User: What is the target?

Model: It is the C-terminal domain-containing protein of a TetR family transcriptional regulator from Actinomycetota, possibly just one domain. The structures and outcomes here are all computed, with no binding measured.

User: The binder is a 92-residue minibinder, and these are the sequences.

Target: MYYLVQRGCNGRGFRGGCPLGSLVTEVVDRDDRLRTIAAEAFSAWEDRLATGLAALMEQGELRHHADPGRLAEETMATVQGGYLLSTTKHKARPMRQALDAAFERLTSFAW

Starting binder: MKKKEKFEPLREKIYGFALAQFFSSLNEEILLEVYEIFFKSDDDKKREEYLKKIREILKEEAEKQDEDDKEIFEFFLDMLKELEEELKKRRK

Co-folded model of the target and the binder:
Amino acid sequence: MYYLVQRGCNGRGFRGGCPLGSLVTEVVDRDDRLRTIAAEAFSAWEDRLATGLAALMEQGELRHHADPGRLAEETMATVQGGYLLSTTKHKARPMRQALDAAFERLTSFAW
Amino acid sequence: MKKKEKFEPLREKIYGFALAQFFSSLNEEILLEVYEIFFKSDDDKKREEYLKKIREILKEEAEKQDEDDKEIFEFFLDMLKELEEELKKRRK
């Protein structure tokens, strides 16, 4: 996994995009290996976030209707949206708002 | 106040991912090391060592930044500084 991520990113440079970002979509459609690497990287990050949320749920810190896996996927989508808009518009505000909204969304499930 | 304190490790994962994504786009060698810091390692000493290394690389990259990209670069640089300060507080 570590080696595959490194090879995917090293082969693209800044403009080719890292598989970890939404800007890789066009390249991913052309190369199934890069698509798989990117999908695995997104899933690995989502799993780590979901694990942290599940731990809070076991501790009684999250409301009962929280869904760790769903929240992790939602968070990834939010972060990618902010990243895309910020890098496209050359403005920090979309990324700042996306990060703040993602974190506030998670804390809204606190008891 | 106390509610958010238990959620701070999640903030680090969220913000750390965005940092990893952005800085790896500038220097491909950063991606795997940042990924180790924020997603695999629980060792705060290693995290501080990698943050210092990343900061040195970013000083070089800052001199190369186009005028159009300076705002975004400075945003992520400020975010990195904030995470470093939070890590220092937890070690004490």

Where is the site?

Model: Binder helices 1, 2 and 4 meet a largely helical, hydrophobic surface that includes target W45, L56, Y83, L99 and F103, along with polar R48, E61 and H90.

User: Binder L26, in helix 1, has no steady target contact. What does L26Q do?

Model: It ranks worse than the start. The glutamine finds no lasting partner either, and although binder D42 gains a salt bridge to target R48, the contacts leave the decline unexplained.

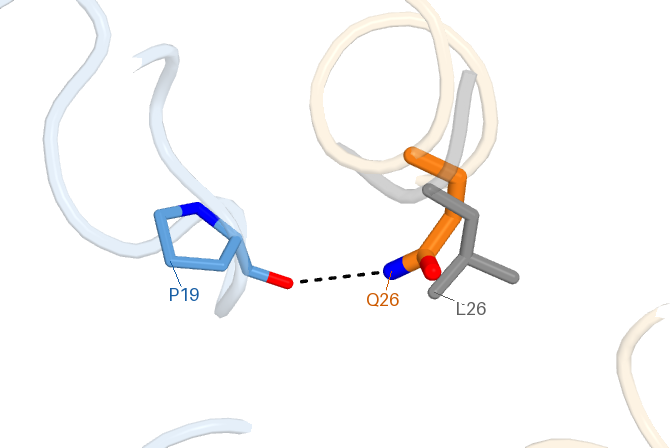
L26Q near target P19, with the old binder overlaid on the new pose, the old side chain gray, the new one orange and target residues blue. The close-ups each come from a single predicted structure, whose polar contacts are dashed; some don't hold up in repeat predictions, and the text doesn't count them.

User: In helix 1, R11 rests on target F103 and S25 on target F14. How does R11M+S25E fare?

Model: It scores far below the start. The model cannot place the binder confidently, so there are no reliable contacts to interpret, and either mutation could be responsible.

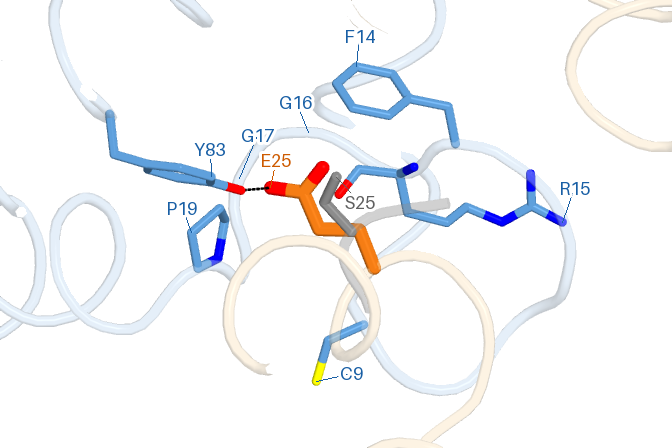
S25E with target F14, P19 and Y83.

User: What about K13D+F17M, also in helix 1? K13 lies against target R48, and F17 against target L20, F42, W45 and M76.

Model: Predicted affinity increases, making this the best design so far. The pose shifts: D13 forms a salt bridge with target R48, and M17 settles among target W45, L49, T75, M76 and V79. Replacing a like charge with an opposite one plausibly helps, as may methionine's flexibility, but their shares cannot be separated.

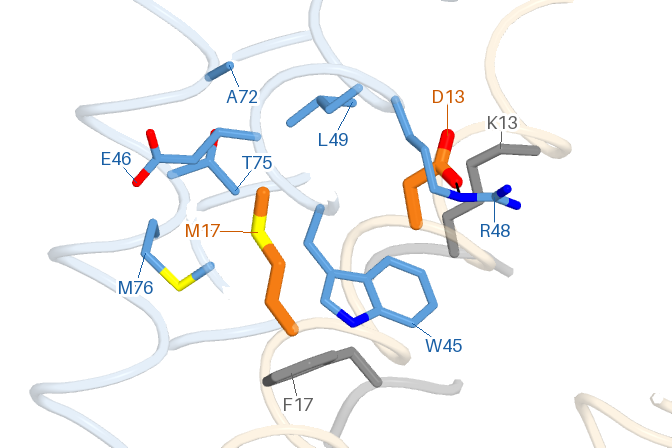
K13D+F17M with target W45, R48, L49, T75 and M76.

User: G16 grazes target W45, while F75 in helix 4 covers target A92, M95, R96 and L99. What happens with G16A+F75A?

Model: The mutant ranks worse than the best design so far. A16 has no steady contact, and A75 only brushes target A92 and R96. Losing the ring probably leaves that patch uncovered, though F75A is not tested alone.

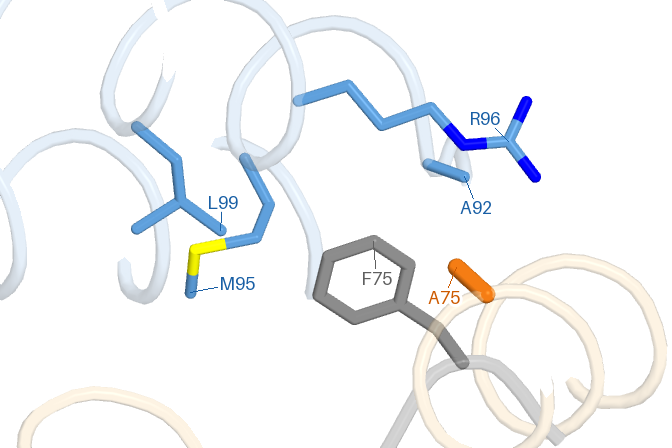
F75A with target A92, M95, R96 and L99.

User: And S24A+F73W? S24 has no steady contact, and F73 in helix 4 touches target F14.

Model: This pair scores above the K13D+F17M design, and both mutations are carried forward. Neither new residue steadily touches the target, but binder L31, I54 and E61 pick up target A38, V5 and C9, respectively. The benefit may be indirect, perhaps through alanine's preference for helices or altered packing within the binder.

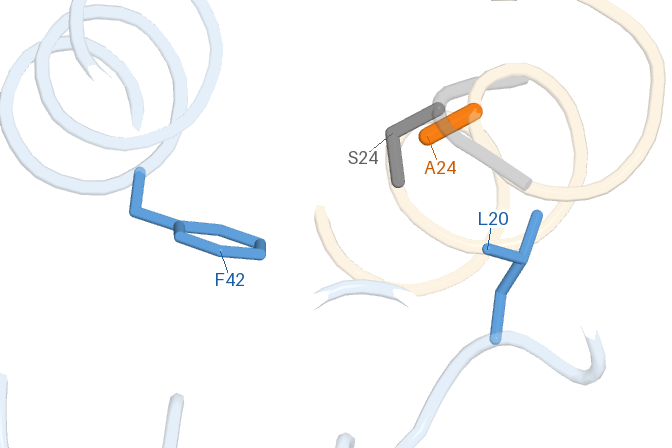
S24A with target L20 and F42.

User: In helix 2, Y35 skims target E40, A41 and A44, and F39 sits on target A44 and W45. What comes of Y35D+F39Y?

Model: Predicted affinity decreases. D35 loses steady contact, and Y39 touches target A41 and A44 but no longer W45. This face may prefer nonpolar cover, and an aspartate near target E40 could be unwelcome.

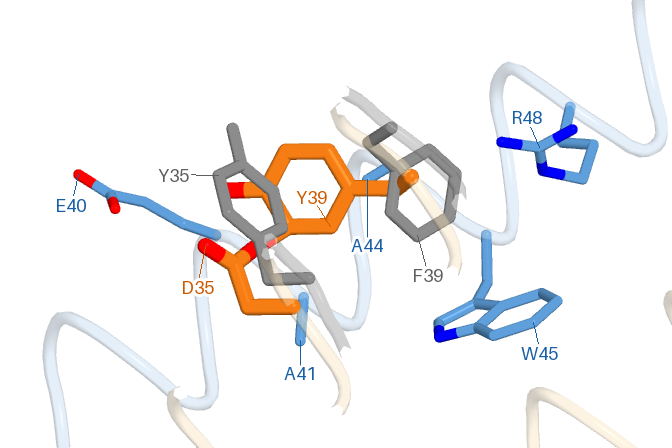
Y35D+F39Y with target E40, A41, A44 and W45.

User: F22 leans on target Y83. E71, in helix 4, touches target K91 and A92 and hydrogen-bonds to the A92 backbone. What does F22W+E71W give?

Model: It ranks far worse, and the pose moves. W22 hardly reaches target Y83, while W71 spreads over target S86, T87 and H90 to A92 without the hydrogen bond. The added bulk, the lost bond or both may be to blame.

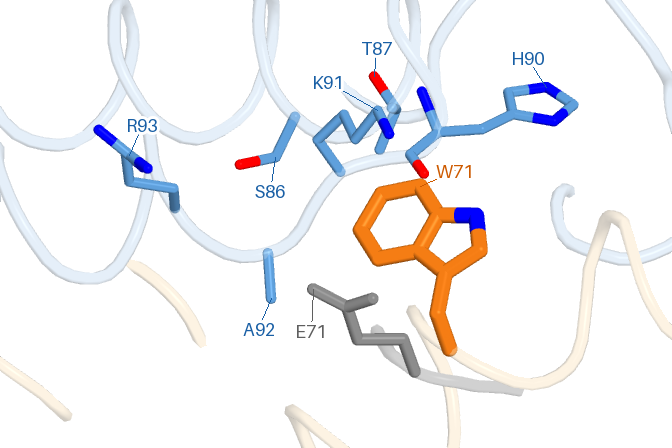
E71W with target S86, T87, H90, K91 and A92.

User: L10 in helix 1 nestles against target L49, L53 and L56, and E28 in helix 2 meets target L34. How about L10D+E28K?

Model: That scores below the best design so far. D10 drops away from the leucines, and K28 comes near the like charge of target R12. Both look unfavorable, as a carboxylate suits a greasy patch poorly and positive charges repel.

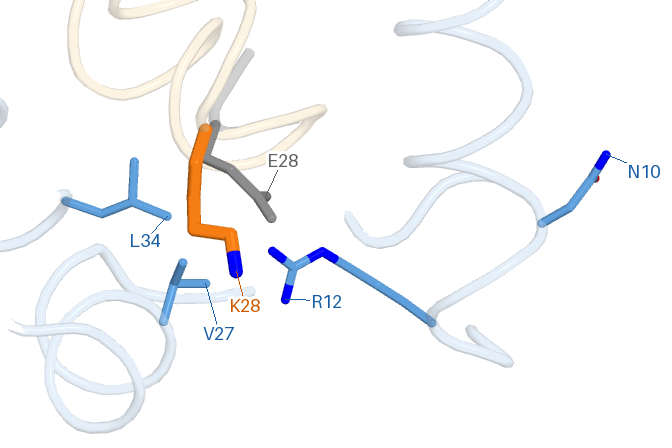
E28K with target R12, V27 and L34.

User: What of E28S+L58V? E28 touches target L34, and L58 in helix 3 has no steady contact.

Model: The design ranks worse. S28 still touches target L34, and V58 stays off the interface. Peripheral contacts with target V5 and C9 disappear, but the cause is unclear; both replacements tend to stabilize helices less.

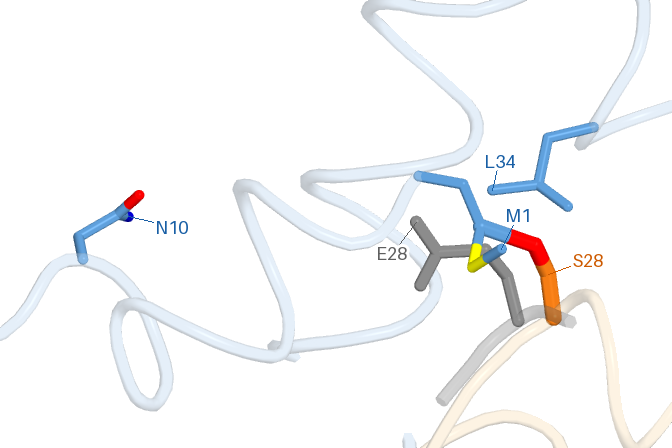
E28S with target M1, N10 and L34.

User: Q21 lies against target Q80 and Y83, and D69 in helix 4 hydrogen-bonds to target H90. What follows from Q21L+D69E?

Model: Predicted affinity is about the same, so neither is kept. L21 adds target F42 and V79, while E69 touches target H90 and binder D68 takes over the hydrogen bond. Binder D13 loses its salt bridge, so gains and losses may cancel.

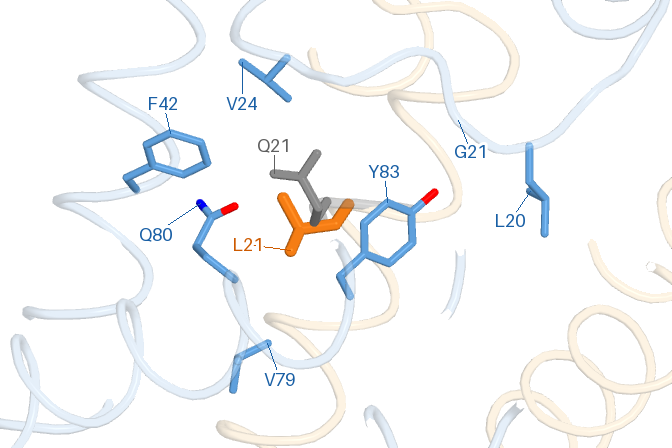
Q21L with target F42, V79, Q80 and Y83.

User: What does L10K do, given that L10 contacts target L49, L53 and L56?

Model: Predicted affinity decreases sharply. K10 holds no steady contact, and binder F7 and I14 lose target F103 and A102, respectively. A charge here seems to loosen the neighboring hydrophobic packing too.

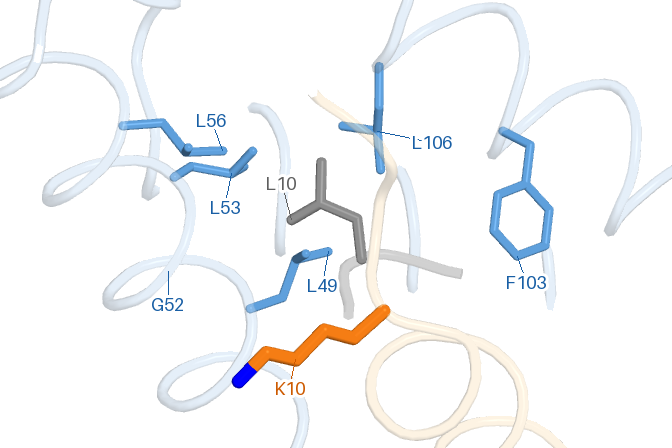
L10K with target L49, L53, L56 and F103.

User: I14 touches target L99, A102, F103 and L106, and F76 in helix 4 touches target Y83 and M95. How does I14L+F76E compare?

Model: It ranks worse. L14 trades target L99 and L106 for L49 and T75, and E76 scarcely meets target Y83. Swapping a ring for a charge is the likelier cost, though neither mutation is isolated.

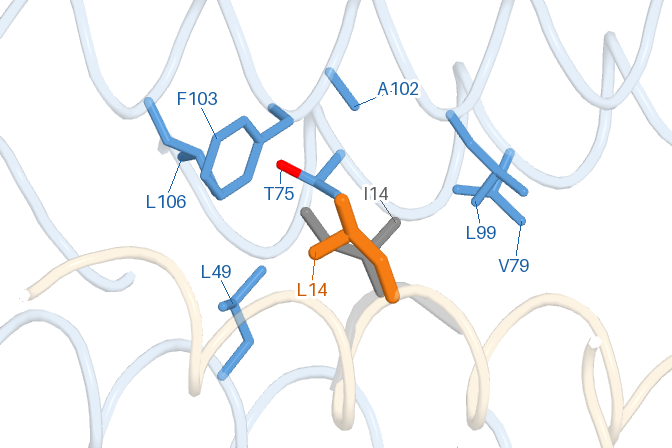
I14L with target L49, T75, A102 and F103.

User: F7 in helix 1 fits among target L56, L62, F103, T107 and A110, and E28 touches target L34. And F7W+E28W?

Model: The ranking is essentially unchanged, and the mutations are not adopted. W7 keeps those partners and adds target L106, while W28 stays on target L34. Both sites appear to have room for a large ring without clearly rewarding it.

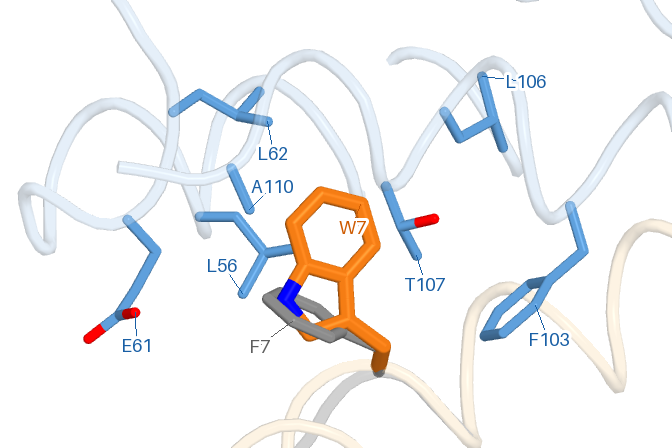
F7W with target L56, L62, F103 and L106.

User: In helix 4, D69 hydrogen-bonds to target H90 and M79 just reaches target L99. What about D69L+M79L?

Model: It scores level with the best design so far, which stays. L69 rests on target H90, L79 sits more fully on target L99, and binder D68 supplies the hydrogen bond to H90, possibly compensating for D69.

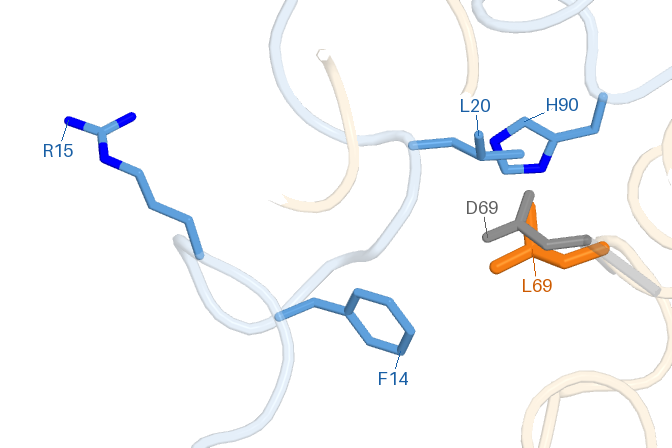
D69L with target F14, R15, L20 and H90.

User: How does L10R fare where L10 meets target L49, L53 and L56?

Model: It ranks far worse. R10 gives up the leucines and lies near positively charged target R48, while binder K6 loses its salt bridge to target E61. Repulsion may contribute, but lost hydrophobic packing is what the aspartate, lysine and arginine mutants share.

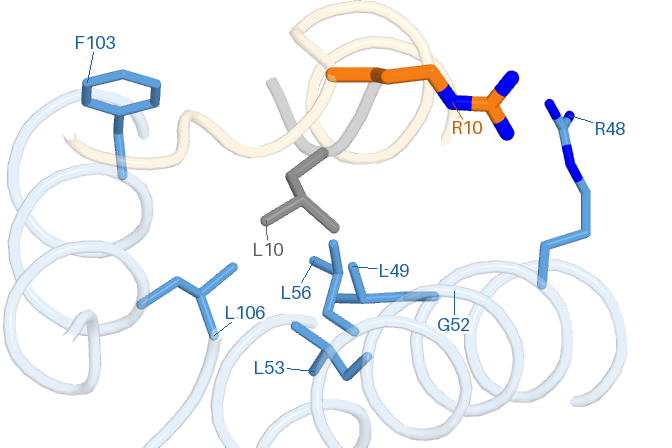
L10R with target R48, L49, L53 and L56.

User: S25 now touches target L20 and hydrogen-bonds to target Y83. What does S25E do alone?

Model: Predicted affinity increases, giving a new best design so far. The pose shifts, E25 both hydrogen-bonds to and lies against target Y83, and binder E12 gains a salt bridge to target R48. The longer side chain may fit the tyrosine better. This points toward R11M as the trouble in R11M+S25E, although the surrounding design has since changed.

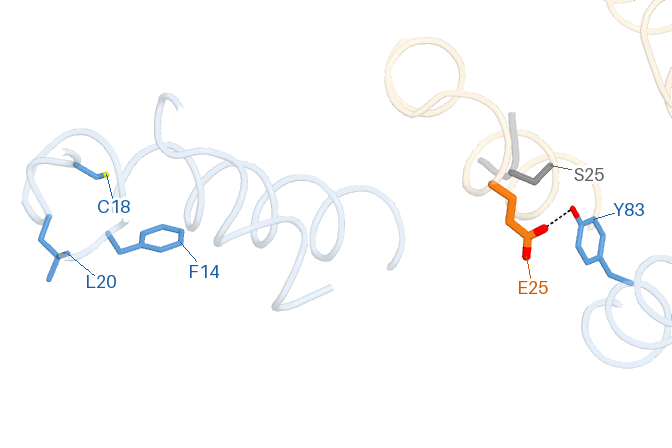
S25E with target F14, C18, L20 and Y83.

User: In this design L10 contacts target L49, G52, L53 and L56. What happens with L10I?

Model: It scores below the S25E design. I10 keeps the same partners, but binder K4 and E12 lose salt bridges to target E104 and R48, respectively. Isoleucine branches closer to the backbone and may seat the helix differently, suggesting that shape matters here as well as hydrophobicity.

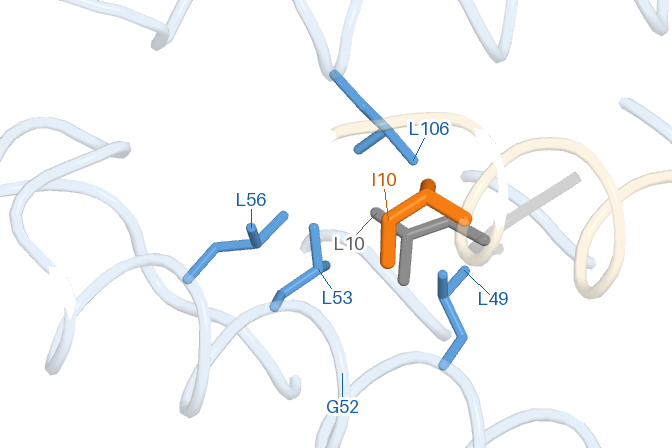
L10I with target L49, G52, L53 and L56.

User: Which design is best overall, and what does this target want?

Model: The design carrying K13D+F17M+S24A+F73W+S25E, which ranks far better than the start and has a confidently predicted interface.

Final binder: MKKKEKFEPLREDIYGMALAQFFAELNEEILLEVYEIFFKSDDDKKREEYLKKIREILKEEAEKQDEDDKEIWEFFLDMLKELEEELKKRRK

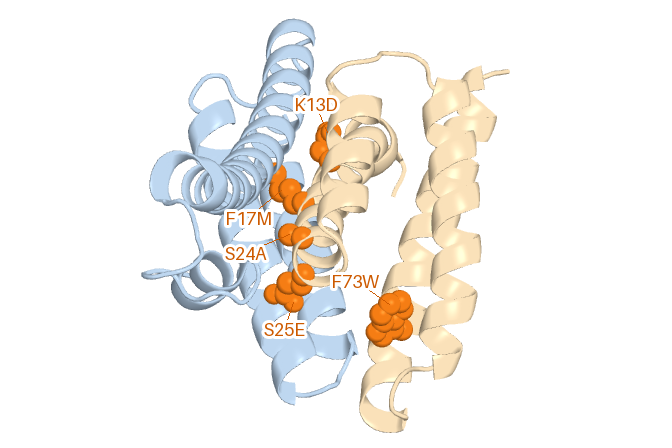
The final complex, with the target pale blue, the binder pale orange and side chains that differ from the start as orange spheres.

The predictions favor a hydrophobic face on helix 1: an aromatic residue at binder position 7, leucine at 10 against the target's leucines, I14 on target F103, and M17 near target W45 and M76. They favor acidic residues around it, with binder E12 and D13 at target R48 and binder E25 at target Y83.

They also favor keeping binder Y35 and F39 over target A44, binder F75 and F76 over target M95, and F22, E71 and probably R11, although that evidence comes from paired mutations. Binder positions 21, 69 and 79 appear more tolerant. The changes they disfavor are charge or isoleucine at position 10, small or acidic replacements for the helix 2 and helix 4 rings, and tryptophans at 22 and 71 together.